Biochemist: How does a nanobody grip a site where greasy helical side chains lie beside charged glutamates and an exposed loop? The target is 4a-hydroxytetrahydrobiopterin dehydratase from Rhodobacterales.

Target: MTTTRCGHDTPTLSRSEAKAFMAARLPDWILSENGQSIERRFDVKGFAKAVYLCNLATYLADKSGHHPDLQLGWGYFSIRYTTHDADNGAGGLSVVDLHAAETFDQAIA

Starting nanobody: QLQLVESGGGLVQAGGSMRLSCAASRNIIDGYVGWHRQAPGKQRELVAKIFFSVPEYADSVKGRFTISRDNTKNTVYLQMNSLKVEDTAVYYCAAYSMSSASAYWGQGTQVTVSS

A model of the two together, with the target as the first chain:
């Protein structure tokens, strides 16, 4: 069997597939309206905690090779996963996004 | 390395049934497993997939094909009922790792539906 280790041929997940997994294992994450991304917002005290979460997300992203979109300000941190080259470049949500979100949750637990 | 072995293909009359099997060399419960097919002169297309316990089907096979998983045997099945000549293709099993963008493919099994 020939193995392909390329992200652009990764299939996208349907809304129903994503919701089933998220209900069981990512209850604090929200699926986007178009079903193409997942996001979690943290309300935190001050700015330093938000920066800490951003640095943690950065470390995990570089380690895995899968990078989220990050937003932060005083009192909040938000992290969003999507797979831009899934479905032969059309983009969407993939199993890699779900795994990354679960890994982030485990790191902050 | 994860290895996938398809079986169950062959010749069947239109209107008939056939079950394909995909045996995995290790547990893939948390992964994505799909059946794809490629007819001569056509691009490979997803036929059915199962992720986490949610089956999904291409419109062309919905209501006729059923994907299922037996975790005790590390095996995924595709039950094909009410077969049509248009279902003639090589059927491939594929598994996708949750921890990477890696895909693993079987060698394929031929399904030929005669009129």

Structural biologist: The interfaces are modelled, and the effects on binding are computed from them, not measured. Numbering is sequential along each chain, not by an antibody scheme. Initially, binder Phe51, Phe52 and Met98 surround target Phe21, while binder Lys49 forms a salt bridge with target Glu17.

Biochemist: What does Y96H/S102R in CDR3 do?

Structural biologist: It gives a better predicted binder and becomes the current lead. His96 rests on target Pro11 as tyrosine did, and Arg102 has no stable partner, so the contacts don't explain the gain.

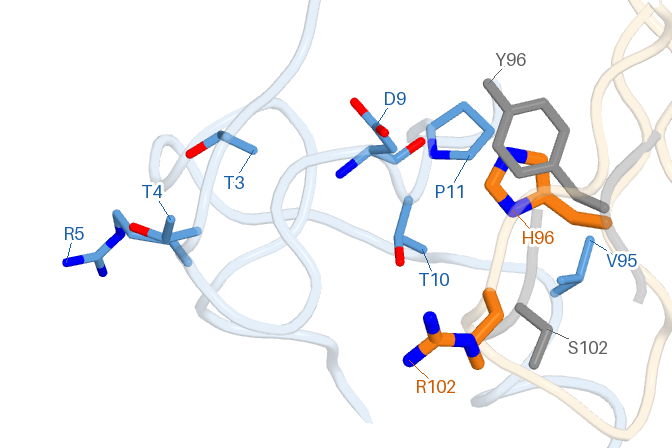
Y96H/S102R near target Thr4 and Pro11, with old side chains gray, new ones orange and target residues blue. Only one of the repeated predictions is pictured each time, with dashes for its possible hydrogen bonds; some don't hold up in repeat predictions, and the text doesn't count them.

Biochemist: And Y32Q/M98Y?

Structural biologist: This is a comparable predicted binder, so the lead stays. Gln32 in CDR1 still meets target Pro11. Tyr98 trades target Val95 for Leu98 and hydrogen-bonds to that residue's backbone and to target Glu102, without net benefit for the pair.

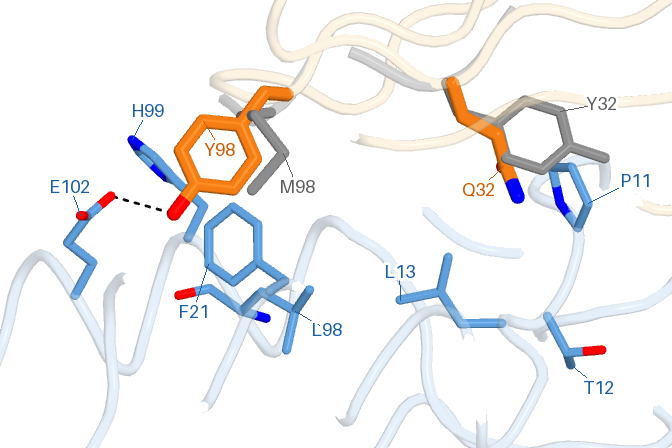
Y32Q/M98Y with target Pro11, Leu98 and Glu102.

Biochemist: What about F52Y/S53L/A101G?

Structural biologist: The mutant is a better predicted binder and takes the lead. In CDR2, Tyr52 keeps the ring against target Ala20, Phe21 and Ala24, while Leu53 makes no lasting contact. The Gly101 backbone gains a hydrogen bond to target Thr10, perhaps through added flexibility, though no mutation is isolated.

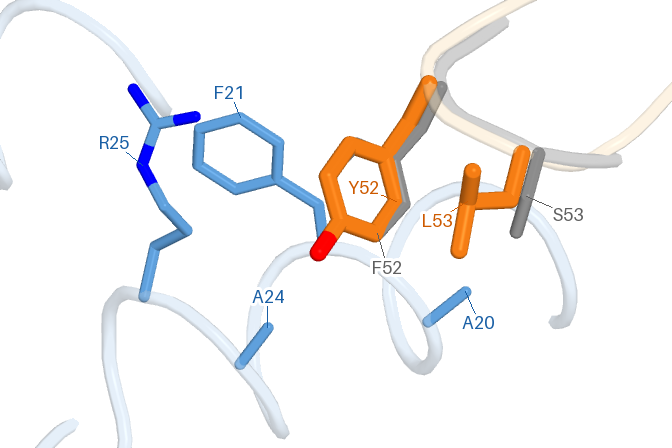
F52Y/S53L beside target Ala20, Phe21 and Ala24.

Biochemist: How does L53D/M98Y/G101D fare?

Structural biologist: It is a much poorer predicted binder, with no reliable placement. Two new carboxylates may suit this acidic site badly, and Asp101 may disturb the backbone bond to target Thr10.

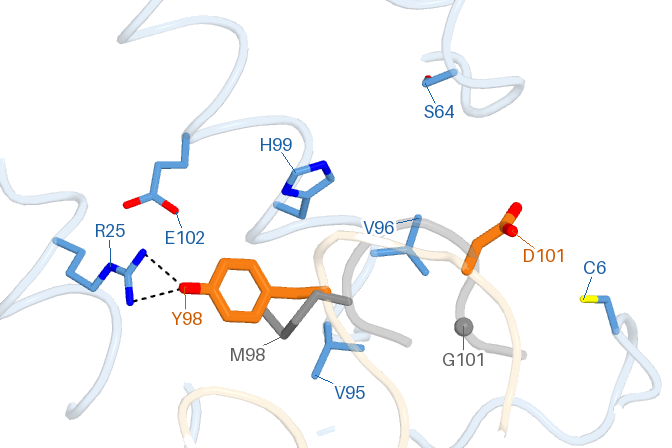
M98Y/G101D with target Val95, His99 and Glu102.

Biochemist: And Y32I/V54D/S97I?

Structural biologist: Again a far poorer predicted binder, of uncertain orientation. In the lead, Tyr32 covers target Pro11, Leu13 and Val95, and binder Val54 touches target Glu17, which could repel an aspartate.

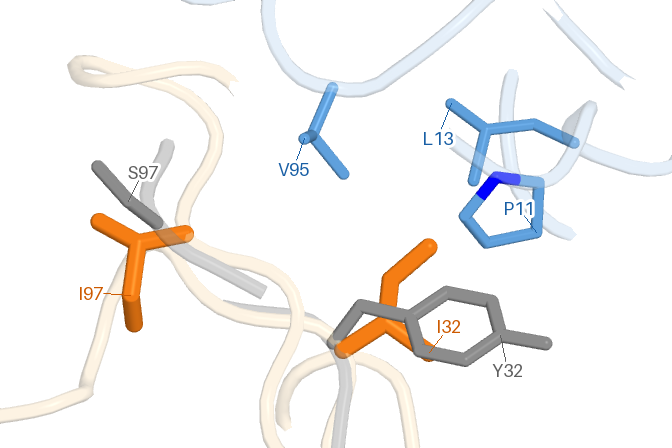
Y32I/S97I laid onto the lead's pose, near target Pro11, Leu13 and Val95.

Biochemist: What happens with Y32R/H96I/S100L?

Structural biologist: That makes a poorer predicted binder. Arg32 pairs with target Glu17, but binder Lys49 loses that salt bridge, suggesting competition. Position 32 also gives up target Leu13 and Val95, while Ile96 and Leu100 add no contacts.

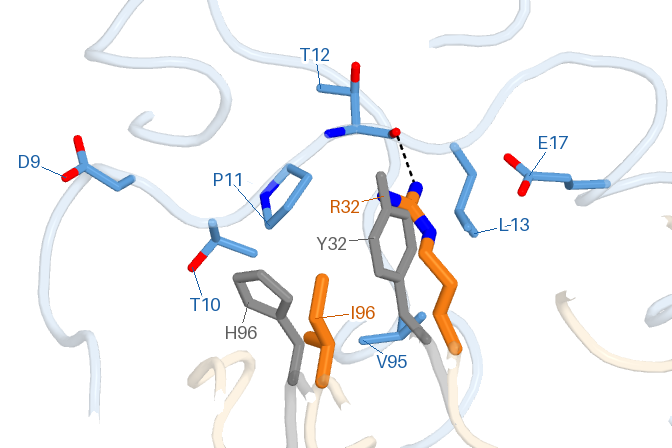
Y32R/H96I with target Pro11, Thr12 and Glu17.

Biochemist: And Y52L/S99T/S100E?

Structural biologist: It is a much poorer predicted binder and cannot be placed with confidence. Losing the ring against target Phe21 may matter, as may adding an acid near target Thr10 and Val96.

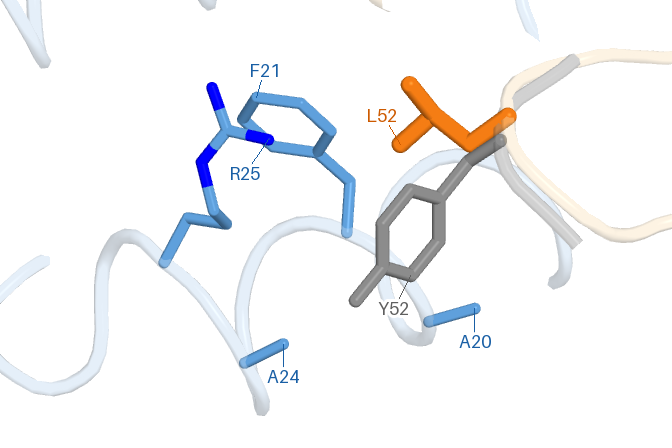
Y52L laid onto the lead's pose, beside target Ala20, Phe21 and Ala24.

Biochemist: What of M98F/G101D?

Structural biologist: A far poorer predicted binder results, with no dependable contacts to read. Both Asp101 mutants fare badly, which casts suspicion on it, but both also alter binder position 98.

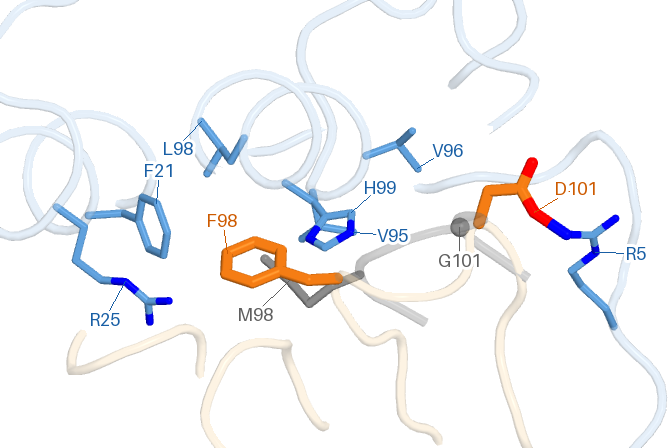
M98F/G101D with target Phe21, Val95 and His99.

Biochemist: How about Y32I/S97W?

Structural biologist: This is a much poorer predicted binder. Ile32 retains target Leu13 and Val95 but loses Pro11, and Trp97, like serine, only grazes target Val95. Its bulk may strain CDR3, but with contacts gained elsewhere, the size of the drop is unexplained.

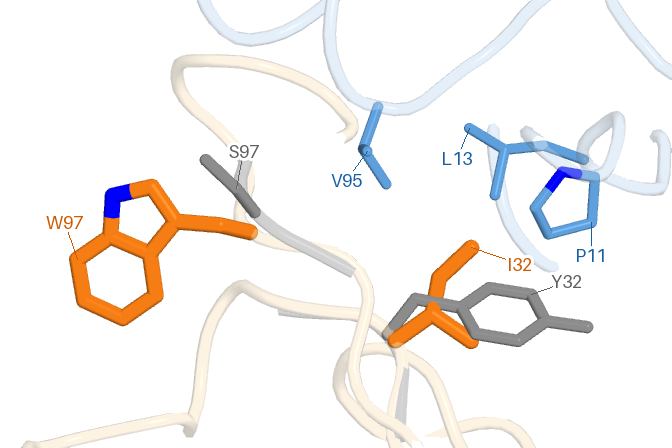
Y32I/S97W near target Pro11, Leu13 and Val95.

Biochemist: And Y52V/M98Y/S100E?

Structural biologist: It too is a far poorer predicted binder, lacking a trustworthy arrangement. Ring loss at binder position 52 again accompanies Glu100, so their effects cannot be separated.

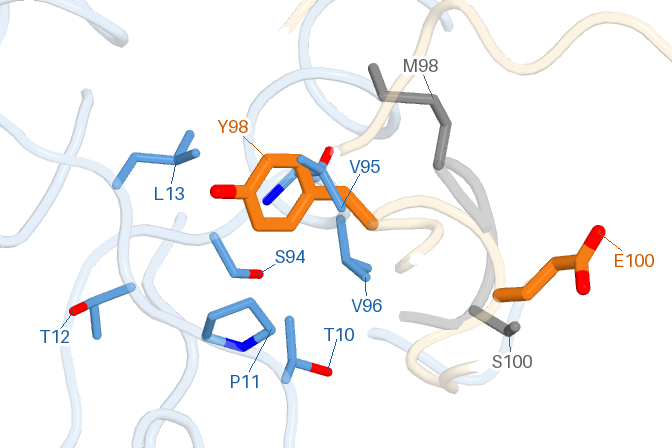
M98Y/S100E laid onto the lead's pose, near target Thr10, Val95 and Val96.

Biochemist: What does Y52W/H96W/M98W give?

Structural biologist: A much poorer predicted binder. The tryptophans find new partners, including target Arg25, Val96 and Glu102, but the nanobody shifts, losing its bond to target Thr10 and the contact of binder Tyr32 with target Leu13. Together they may be too bulky.

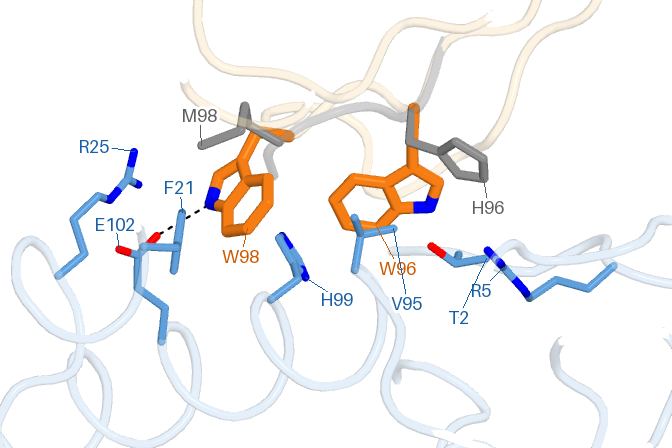
H96W/M98W near target Val95, His99 and Glu102, with the old binder laid onto the new pose.

Biochemist: And M98R/A103L?

Structural biologist: The mutant is a poorer predicted binder. Arg98 forms a salt bridge with target Glu102, but leaves target Phe21 and Val95 and approaches the target's positive Arg25. The binder moves, and Leu103 meets target Asp9. The ion pair may not repay the lost hydrophobic packing.

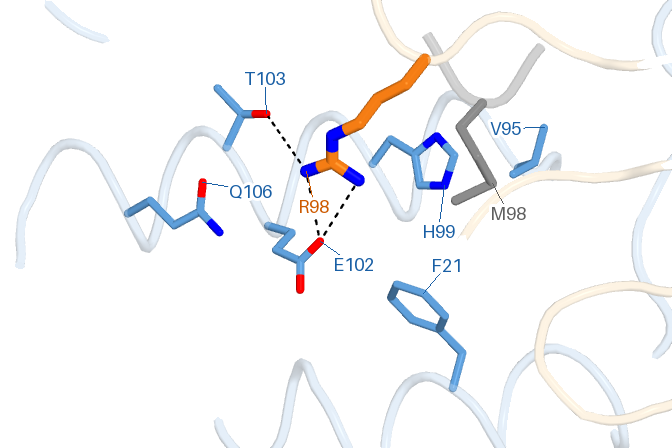
M98R with target Phe21, His99 and Glu102.

Biochemist: What about Y32Q/H96Q/A103L?

Structural biologist: It is a poorer predicted binder. Gln96 keeps target Pro11 and adds Val95, but Gln32 and Leu103 only brush the surface. Apparently nothing makes up for the packing of binder Tyr32.

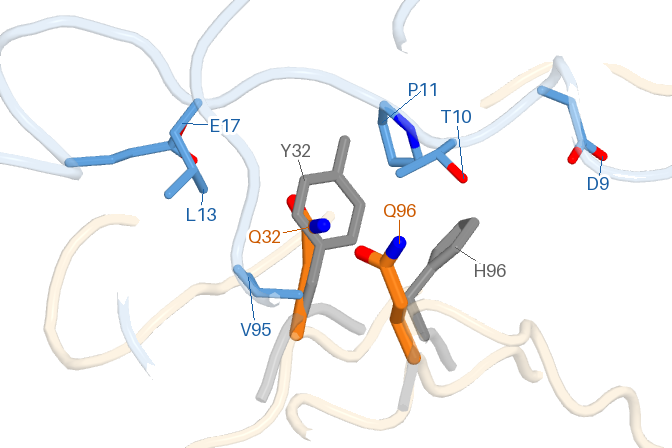
Y32Q/H96Q near target Pro11, Glu17 and Val95.

Biochemist: And Y52L/S100E/G101N?

Structural biologist: This is a far poorer predicted binder, with no convincing docked position. It shares Leu52 and Glu100 with an earlier poor mutant, so replacing the glycine need not be the cause.

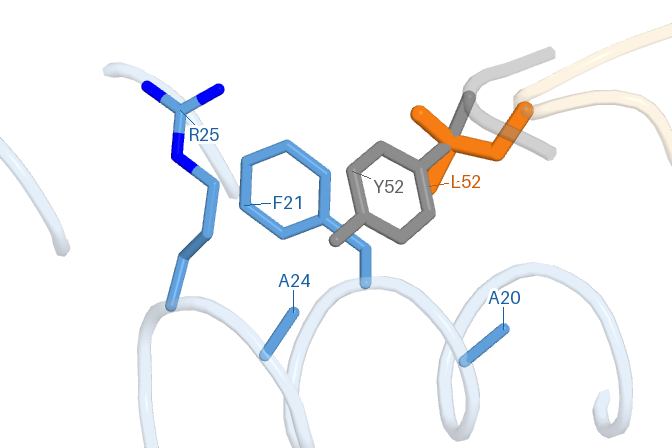
Y52L beside target Ala20, Phe21 and Ala24.

Biochemist: How does Y32Q/M98Y/A103L fare?

Structural biologist: It is a much better predicted binder and becomes the current lead. In a shifted pose, Gln32 exchanges packing for hydrogen bonds to target Glu17 and the Thr12 backbone, while binder Lys49 keeps its salt bridge. Tyr98 lies against target Phe21, Leu98 and His99, hydrogen-bonding to the target's Leu98 backbone and Glu102. Leu103 reaches target Pro11, where alanine had no regular partner, although binder Ser99 and Gly101 lose their contacts.

Y32Q/M98Y was neutral earlier, so its value seems to depend on Leu103, the intervening F52Y/S53L/A101G, or both.

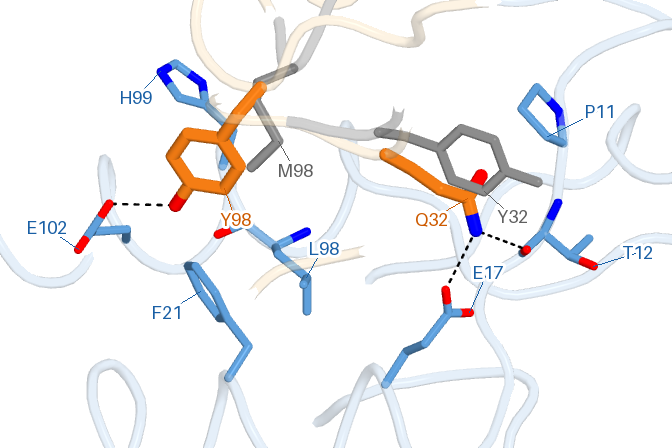
Y32Q/M98Y with target Thr12, Glu17, Phe21 and Glu102.

Biochemist: And V33L/H96F/Y98M?

Structural biologist: That is a much poorer predicted binder. Met98 lacks tyrosine's hydrogen bonds, and Leu103 leaves target Pro11, even as Phe96 spreads onto target Thr10 and Val96. Leu33 stays off the interface. This fits a role for Tyr98 without isolating it.

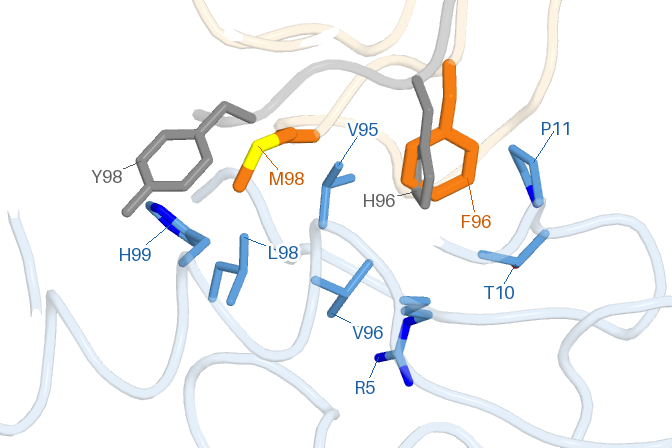
H96F/Y98M near target Pro11, Val95 and His99.

Biochemist: Which design is best overall?

Structural biologist: The one carrying Y32Q/F52Y/S53L/Y96H/M98Y/A101G/S102R/A103L. It is a far better predicted binder than the start, with moderate confidence in its modelled interface.

Its sequence: QLQLVESGGGLVQAGGSMRLSCAASRNIIDGQVGWHRQAPGKQRELVAKIFYLVPEYADSVKGRFTISRDNTKNTVYLQMNSLKVEDTAVYYCAAHSYSSGRLYWGQGTQVTVSS

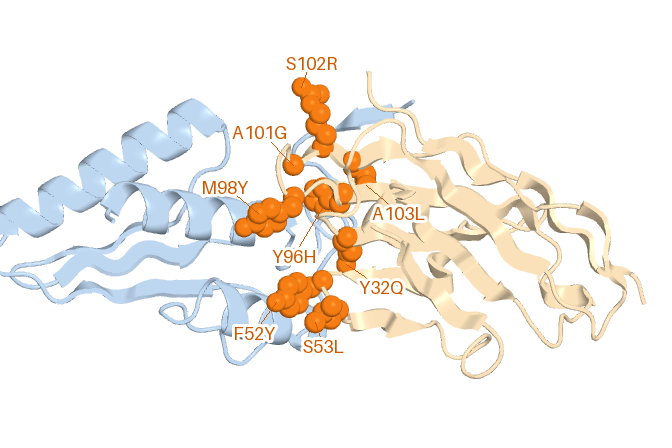
The final complex, with the target pale blue, the binder pale orange and side chains that differ from the start as orange spheres.

Biochemist: So what does this target want?

Structural biologist: The predictions favor aromatic rings around target Phe21: binder Phe51, which is never varied, Tyr52, and Tyr98, whose hydroxyl suits the polar edge at target Glu102. Near target Glu17, they favor neutral, hydrogen-bonding Gln32 alongside positive Lys49, while binder His96 and Leu103 cover target Pro11. Gln32, Tyr98 and Leu103 are favored as a set, since no pair of them improves a mutant without the third.

They disfavor combinations that add acids to CDR2 or CDR3, make position 52 aliphatic, put arginine at 32 or 98, or crowd in tryptophans. Those mutations always come with others, so each warning is an inference.